The target was a DUF2185 domain-containing protein from Pseudomonadota.

Target sequence: MFDDLRLGVYCCGHVFRRERAVLLVVRDGTDWQFLCGGVDHSDPDEPYHVCIAGLLDEDGTLAEVSDLAPDAEAERQRPGADWLRTLGCH

Starting antibody Fv, numbered sequentially along each chain: VH: QLQLQESGPGLVKPSETLTLTCTVSGGSVSSGNWLWVWIRQPPGKGLEWIGHIKYTGSTSYNPSLKSRVTVSVDTSKNQFSLKLNSVAATDTALYYCARRHSYGPGGPFDIWGQGTLVTVSS VL: QSALTQPASVSGSPGQSITISCTGTSSNIGEYNYVSWYQQHPGKAPELMIYKVSRRLSGVSDRFSGSKSGNTASLTISGLQAEDEADYYCSSPVSRNSHVFGGGTKLTVL

Here is the predicted structure of the unmutated complex.
């Protein structure tokens, strides 16, 4: 899935600025969203569109969800914890 | 602090079109990854999701209202609006605007306007 | 009619715990981990309390907790206080672009 490190993905401002770890990964259709998991998103420039390589350089464990199906999601309690996946049945 | 404020007529005659506007202040309707939402509450009853719009113009509506509802956004005025055609007494409600972040299918409605009462009466 | 079923009312005494249920189907609460809970005081707009089943919004007391089992979500309020008297609504997506609310529960603090 991350065979192309130039793959464009989205992230929230907290993740972009390295203020919080990625705890929630969501596929919206074929798009990728790498998120802190919170709801306190006040950054007017969100979402940030970045290359997956930049996120992988900060946290290689994100490669663990490279097989996440469209419309599915994965969530974890902390960096390095196991991912809890949901199938995104819609 | 971001705030939402509904405005529009308090009284609408049956069969006419209800038009409401939500003004966004302390933030931009076109900034971030947000969905701009209309929700209503008939007197003494529960909440009903009407629909939402993204600043790009993409919309989604409650299937039970879809044939009568249109939501639009005006980025130059920092507003979004609801039109509900062919109103009846059952459309009498408090109408709220709200926002939701667009990350994932079910982000919560984190900020709400105060609500505006619309009465449908002849 | 709401797709999510809540009891019309619950009551408790100060200091007690109460639980408000929110029952849906396998295609909403069962499939999604996106249950949210809103508190609405009389004359006021709803306010978000809990999102993603069990996560508290910043500033919400830890007396409020959420959970789900199967097709039923629950809001538990411990150490009841007079200011907890309000209407409570659950919500869930029913598709990627559609939402429903529960019918609401009036909490009375005796």
């Amino acid at each position: 899935m991350f065979d192309d490190l130039r793959l464009g993905v989205y992230c929230c401002g907290h993740v972009f600025r390295r203020e919080r770890a990625v705890l929630l990964v969501v596929r919206d259709g074929t798009d990728w969203q790498f998120l802190c998991g919170g709801v306190d998103h006040s950054d007017p420039d969100e979402p940030y569109h970045v290359c997956i390589a930049g996120l992988l350089d900060e946290d290689g464990t994100l490669a663990e969800v490279s097989d996440l199906a469209p419309d599915a999601e994965a969530e974890r309690q902390r960096p390095g914890a196991d991912w809890l996946r949901t199938l995104g049945c819609h | 602090q971001l705030q939402l404020q509904e405005s529009g007529p308090g009284l609408v005659k049956p069969s006419e079109t209800l038009t409401l506007t939500c003004t966004v202040s302390g933030g931009s309707v076109s900034s971030g990854n947000w969905l701009w939402v209309w929700i209503r509450q008939p007197p003494g009853k529960g909440l009903e999701w009407i629909g939402h719009i993204k600043y790009t113009g993409s919309t989604s509506y409650n299937p039970s209202l879809k044939s009568r509802v249109t939501v639009s956004v005006d980025t130059s005025k920092n507003q979004f609006s609801l039109k509900l055609n062919s109103v009846a007494a059952t459309d009498t409600a408090l109408y709220y605007c709200a926002r939701r972040h667009s990350y994932g299918p079910g982000g919560p409605f984190d900020i709400w306007g105060q609500g505006t009462l619309v009465t449908v009466s002849s | 009619q709401s797709a999510l079923t809540q009891p019309a009312s619950v009551s408790g005494s100060p200091g007690q715990s109460i639980t408000i249920s929110c029952t849906g189907t396998s295609s909403n609460i069962g499939e999604y981990n996106y249950v949210s809970w809103y508190q609405q005081h009389p004359g006021k707009a709803p306010e978000l309390m809990i999102y993603k089943v069990s996560r508290r919004l910043s500033g919400v007391s830890d007396r409020f907790s959420g959970s789900k089992s199967g097709n039923t979500a629950s809001l538990t309020i411990s150490g009841l206080q007079a200011e907890d008297e309000a209407d409570y609504y659950c919500s869930s997506p029913v598709s990627r672009n559609s939402h429903v609310f529960g019918g609401g529960t009036k909490l009375t603090v005796l």

All structures and binding effects described here were predicted by computation, and none was measured in a laboratory.

The first candidate carried H:G107M in CDR-H3 (H: and L: mark the antibody's heavy and light chains, and target residues have no prefix). The glycine had made no consistent contact with the target. In the model, binding moved upward from the start, and this became the current lead. The methionine only grazed L24, G37, G38 and V39, so it may have helped by loosely filling space that glycine left empty.

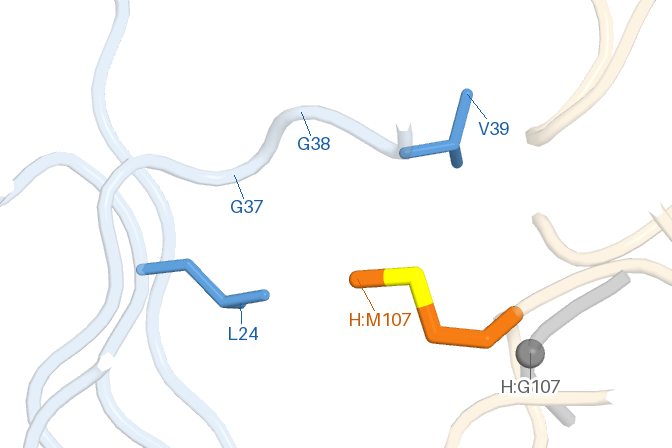
H:G107M near L24, G37, G38 and V39, with the old residue in gray, the new side chain in orange and target residues in blue. Dashes in these pictures mark polar contacts in a single prediction; some don't hold up in repeat predictions, and the text doesn't count them.

H:P108I + L:R96V replaced a CDR-H3 proline resting on V39 and a CDR-L3 arginine that paired with D71 and lay against C89. The predicted interface was far worse than that of the current lead, which was retained. The antibody could not be placed reliably, leaving no new contacts to read. Losing either the proline's rigidity or the arginine's charge could have been responsible.

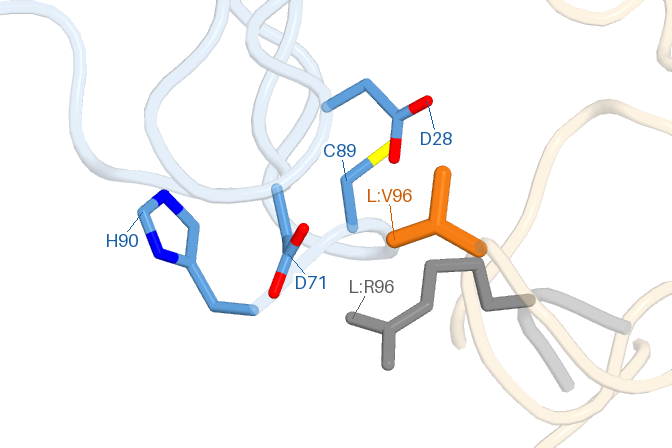
L:R96V with target residues D28, D71, C89 and H90.

H:H101L exchanged a CDR-H3 histidine that touched and hydrogen-bonded to the target's H41. The swap greatly helped predicted binding and was carried forward. Leucine gave up the hydrogen bond but sat against both V39 and H41, suggesting that a good nonpolar fit mattered more here than a polar partner.

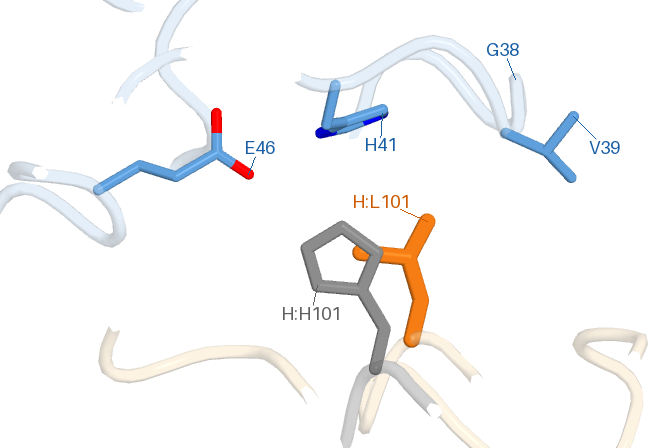
H:H101L beside G38, V39, H41 and E46 of the target.

Next came H:L101F + H:P105F, altering that leucine on V39 and H41 along with a CDR-H3 proline that touched C89. Modelled affinity was lowered relative to the current lead, and the pair was set aside. H:F105 spread over V26, D28, D71, A72, E73, G88 and C89, but H:F101 kept only H41. Nearby, H:Y103 lost its contacts with C12 and H41 and its hydrogen bond to E46. The larger ring at H:101 may have crowded the tyrosine, although two swaps in one loop were hard to separate.

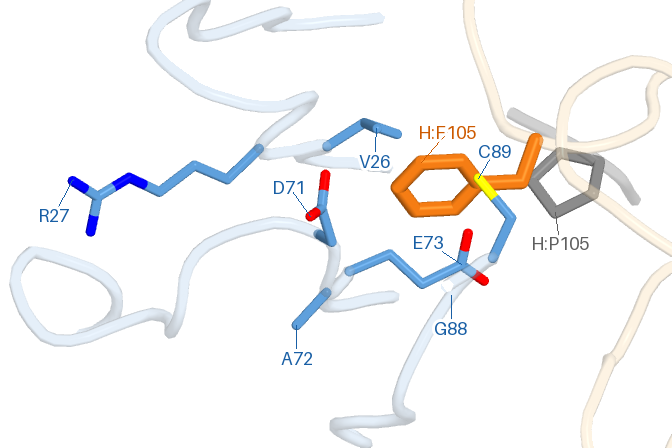
H:P105F among target residues V26, D71, A72, E73, G88 and C89.

H:P105F + L:E31Q combined the same swap of the proline on C89 with a change to a CDR-L1 glutamate that just brushed T86. Computed binding moved upward, and both swaps entered the current lead. The phenylalanine covered V26, D71, A72, E73 and C89, and the H:G104 backbone gained a hydrogen bond to Q33. The glutamine merely skimmed the stretch from T86 to H90. Burial of the ring seemed the likelier source of the gain, but removing a negative charge near an acidic target could also have contributed.

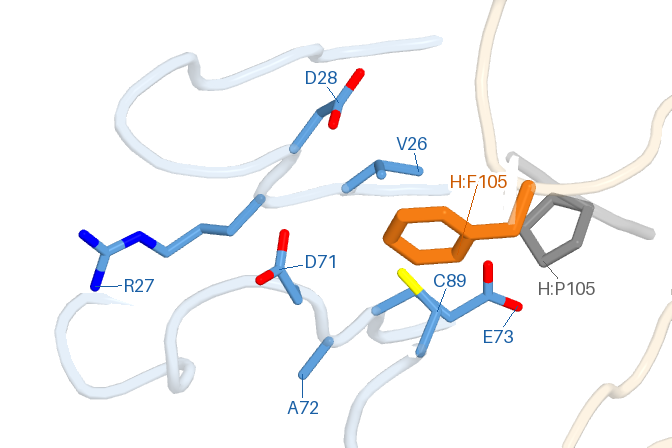
H:P105F with V26, D28, D71, A72, E73 and C89 of the target.

In H:S31M + L:K52W, the CDR-H1 serine had touched P44, while the CDR-L2 lysine had lain against L24 and E75 and formed salt bridges to E73 and E75. The interface was predicted to be worse, so the current lead stood. Tryptophan contacted L24, G37 and E75 but could not replace the charge pairing. The methionine met S42 instead of P44, and the backbone hydrogen bond from H:G32 to P44 disappeared. Either site could have accounted for the decline.

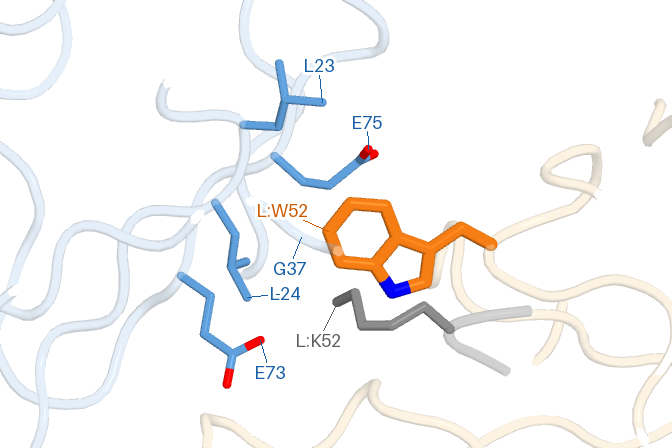
L:K52W near target residues L24, G37, E73 and E75.

H:G32F + L:K52E changed the CDR-H1 glycine whose backbone bonded to P44, together with the lysine bridging E73 and E75. The combination severely hurt predicted binding and was dropped. No dependable bound arrangement emerged. A glutamate facing two glutamates would be expected to repel them, though a bulky ring in place of glycine might also have distorted the heavy-chain loop.

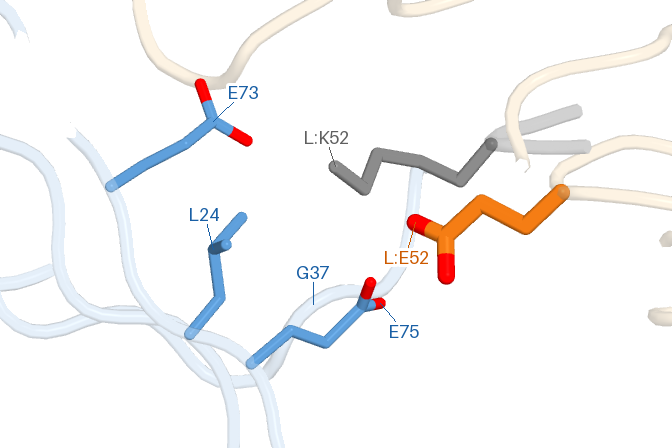
L:K52E with the target's L24, G37, E73 and E75.

H:M107T shortened the methionine that by then lightly touched G37 and G38. Expected affinity fell far below that of the current lead, and methionine stayed. Threonine found no lasting contact, and H:S31, H:G32 and H:N33 lost their hold on P44 and P47. As with glycine, a short residue apparently could not fill this space, and branching near the backbone may have altered the loop. The methionine's faint contacts did not by themselves explain so large an effect.

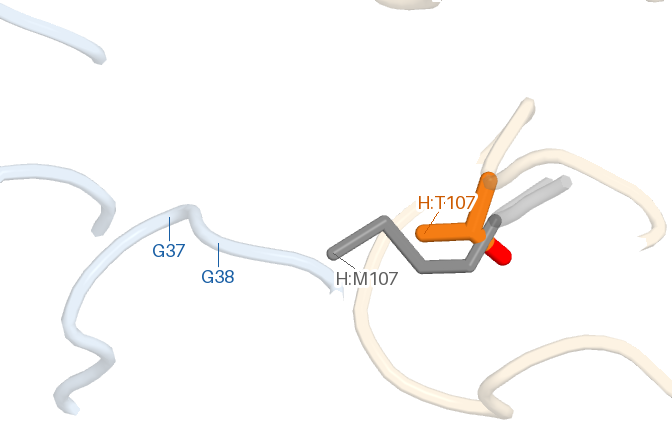
H:M107T beside G37 and G38 of the target.

H:P108A replaced the proline on V39, this time with no accompanying swap. According to the model, binding moved sharply downward, and the proline was kept. The complex was too uncertain for its contacts to be interpreted. Since both candidates lacking this proline fared similarly, I suspect that its ring held CDR-H3 in shape as well as covering V39.

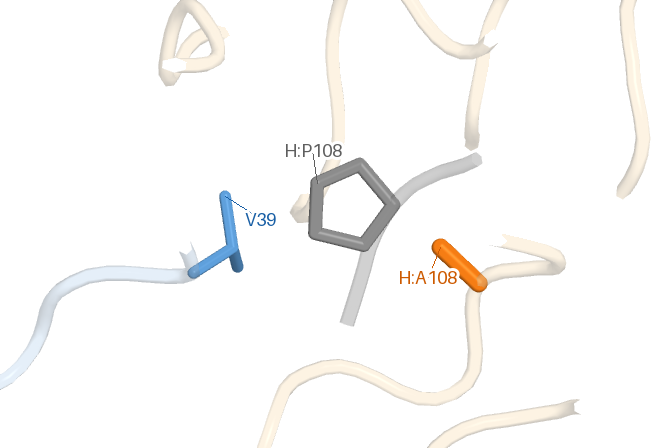
H:P108A next to target residue V39.

H:N33E + H:L101G involved a CDR-H1 asparagine lying on P47 and the leucine against V39 and H41. The modelled interface came out worse than the current lead's, and neither swap was adopted. The glutamate still touched P47, whereas the glycine had no stable partner, and H:F105 slipped off A72 and E73. Loss of the leucine's packing was the simplest explanation, although an added negative charge near E46 could have cost something too.

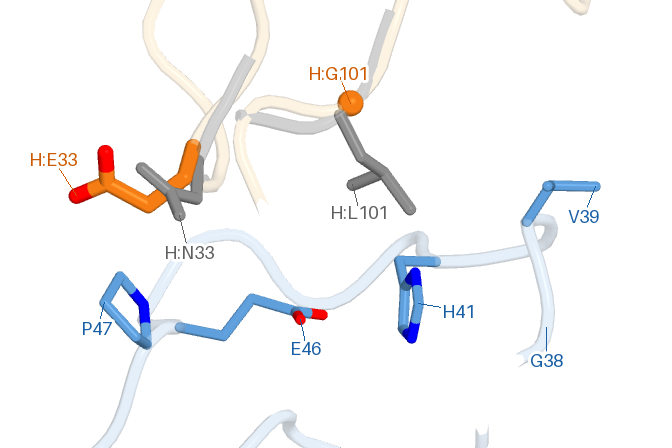
H:N33E + H:L101G with target residues V39, H41, E46 and P47.

L:Q31R put a positive charge where glutamine had skimmed T86 through H90. The swap was roughly neutral for predicted binding, so glutamine remained. Arginine lay against C89 and H90 and hydrogen-bonded to the G88 backbone. At the very end of the target chain, those contacts perhaps only repaid the cost of ordering a long, well-solvated side chain.

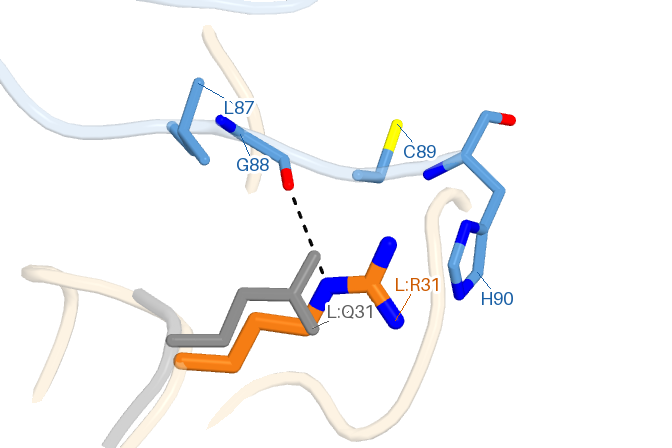
L:Q31R alongside the target's L87, G88, C89 and H90.

L:R96W addressed the CDR-L3 arginine, which in the current lead rested against D28 and formed a salt bridge with it. Computed affinity was greatly lowered, and the swap was discarded. Tryptophan touched D28, D71 and H90 and hydrogen-bonded to H90, but the salt bridge was gone, as were CDR-H1 contacts with P44 and P47. This acidic patch seemed to favor a positive charge over additional aromatic surface.

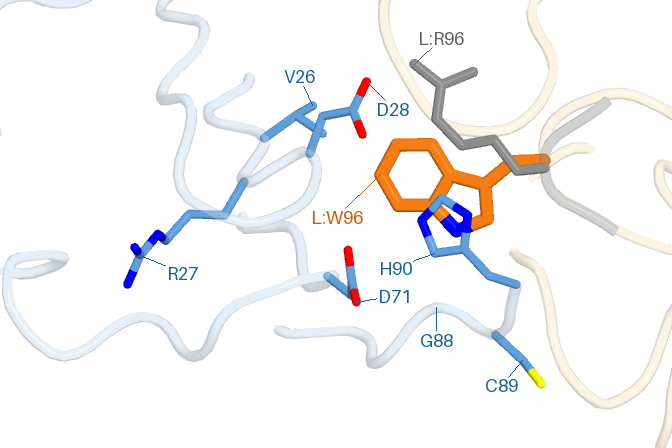
L:R96W among D28, D71, C89 and H90 of the target.

L:R55K changed a CDR-L2 arginine that lay along E75 and paired with its charge. Modelled binding moved neither appreciably up nor down, and the current lead kept its arginine. Lysine preserved the salt bridge and added a hydrogen bond to the G37 backbone. The charge probably mattered more than which side chain delivered it.

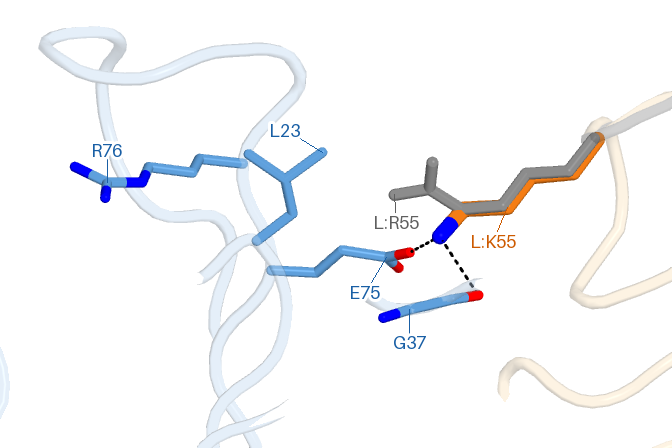
L:R55K near target residues L23, G37, E75 and R76.

H:G32V added a branched side chain to the glycine that shared a backbone hydrogen bond with P44. The predicted interface was worse than that of the current lead, so glycine stayed. Valine made only glancing contact with E46 and P47. The bond to P44 was lost, along with the packing of H:S31 on P44 and H:N33 on P47, although H:N33 gained a hydrogen bond to E46. The loop may have relied on a conformation that glycine adopts more easily.

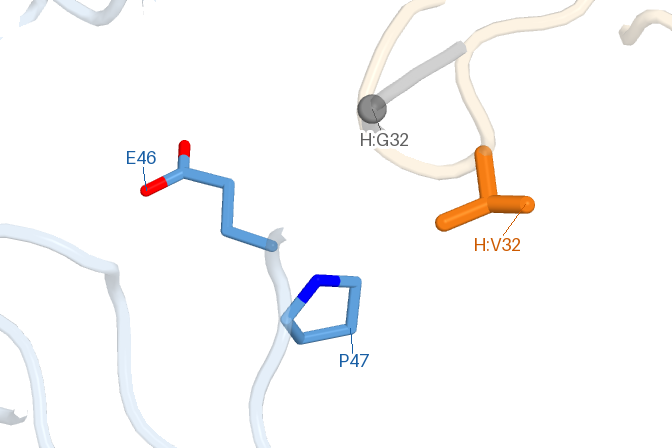
H:G32V near the target's E46 and P47, with the old binder laid onto the new pose.

H:N33G removed the neighboring side chain that rested on P47. The swap was about neutral for computed binding and was not carried forward. The new glycine formed a backbone hydrogen bond with E46, H:S31 bonded to the P44 backbone, and H:W34 reached S42 and D43. These gains apparently offset the loss of the bond from H:G32 to P44 and of the contact between H:Y103 and H41.

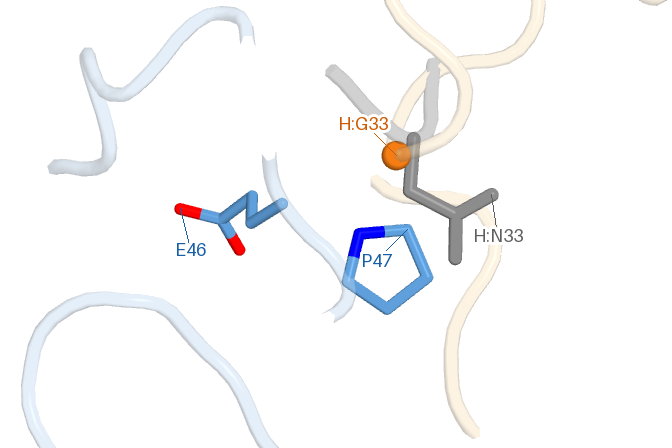
H:N33G beside target residues E46 and P47.

H:Y103V replaced the CDR-H3 tyrosine that nestled among C12, L35, H41, E46 and P47 and hydrogen-bonded to E46. Relative to the current lead, predicted affinity was much lower, and tyrosine was retained. Valine reached only L35. It presumably lacked the length to span this site, and it had no hydroxyl to offer the glutamate.

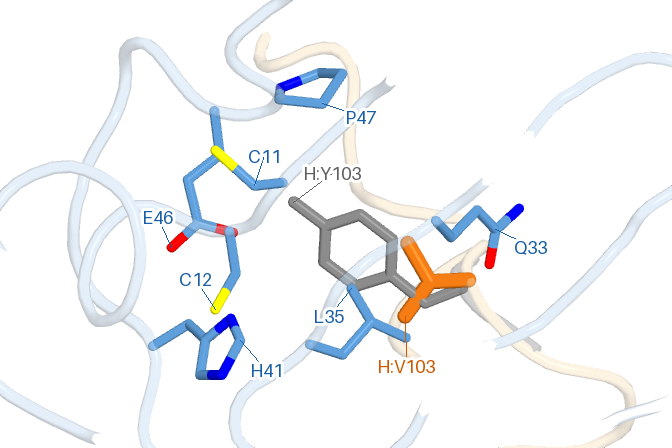
H:Y103V among the target's C12, L35, H41, E46 and P47.

H:L101F + L:Y34V altered the leucine on V39 and H41 and a CDR-L1 tyrosine that both touched and hydrogen-bonded to E73. In the model, binding moved steeply downward, leaving the current lead unchanged. Phenylalanine again contacted only H41, valine made no persistent contact, and CDR-H1 lost contacts with P44 and P47. Losing the tyrosine's hold on E73 plausibly compounded a poor fit at H:101, but neither swap was tested alone.

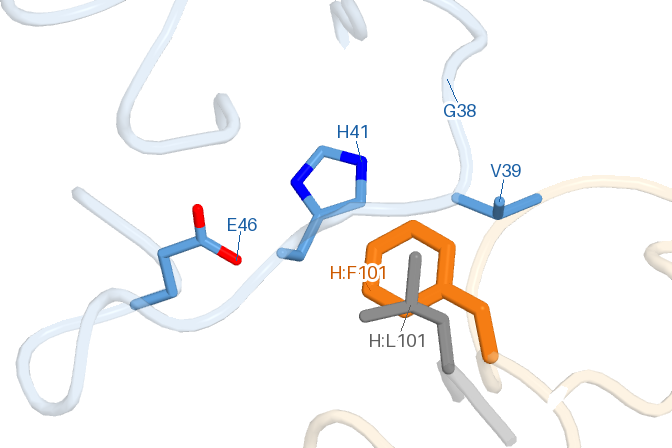
H:L101F with G38, V39, H41 and E46 of the target.

The best design in the series was H:H101L + H:P105F + H:G107M + L:E31Q. It ranked far above the start in predicted binding, and its interface was modelled with confidence.

Final sequence: VH: QLQLQESGPGLVKPSETLTLTCTVSGGSVSSGNWLWVWIRQPPGKGLEWIGHIKYTGSTSYNPSLKSRVTVSVDTSKNQFSLKLNSVAATDTALYYCARRLSYGFGMPFDIWGQGTLVTVSS VL: QSALTQPASVSGSPGQSITISCTGTSSNIGQYNYVSWYQQHPGKAPELMIYKVSRRLSGVSDRFSGSKSGNTASLTISGLQAEDEADYYCSSPVSRNSHVFGGGTKLTVL

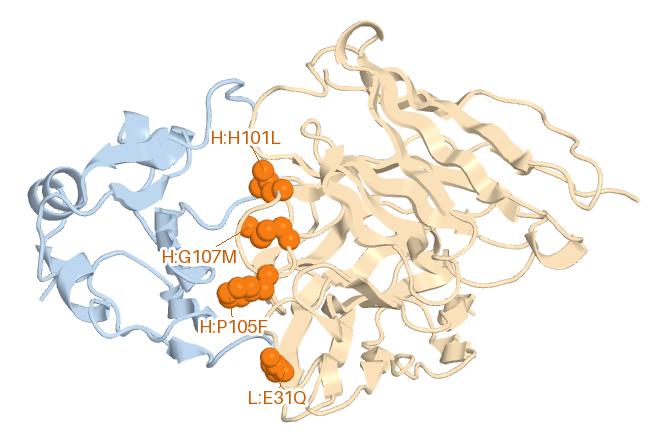
The whole final complex, with the target in pale blue, the binder in pale orange and side chains that differ from the start as orange spheres.

Taken together, the predictions favored a largely nonpolar CDR-H3 with side chains matched in size to their sites. That meant leucine at H:101 against V39 and H41, tyrosine at H:103 reaching from C12 and L35 to E46, a long, flexible methionine at H:107, and proline at H:108 on V39. Phenylalanine at H:105 appeared to suit the surface between V26, A72 and C89, although its benefit was seen only together with L:E31Q. From the light chain, the models favored partners for the target's acidic residues: arginine at L:96 for D28, either arginine or lysine at L:55 for E75, and, on the weaker evidence of paired swaps, lysine at L:52 for E73 and E75 and tyrosine at L:34 for E73.

The predictions argued against trading those positive charges for hydrophobic or acidic groups, shrinking the CDR-H3 anchors, replacing the glycine at H:32 and, less certainly, enlarging H:101 to phenylalanine. L:31 and H:33 each tolerated a substitution, but new contacts at those edges brought no clear gain in predicted binding.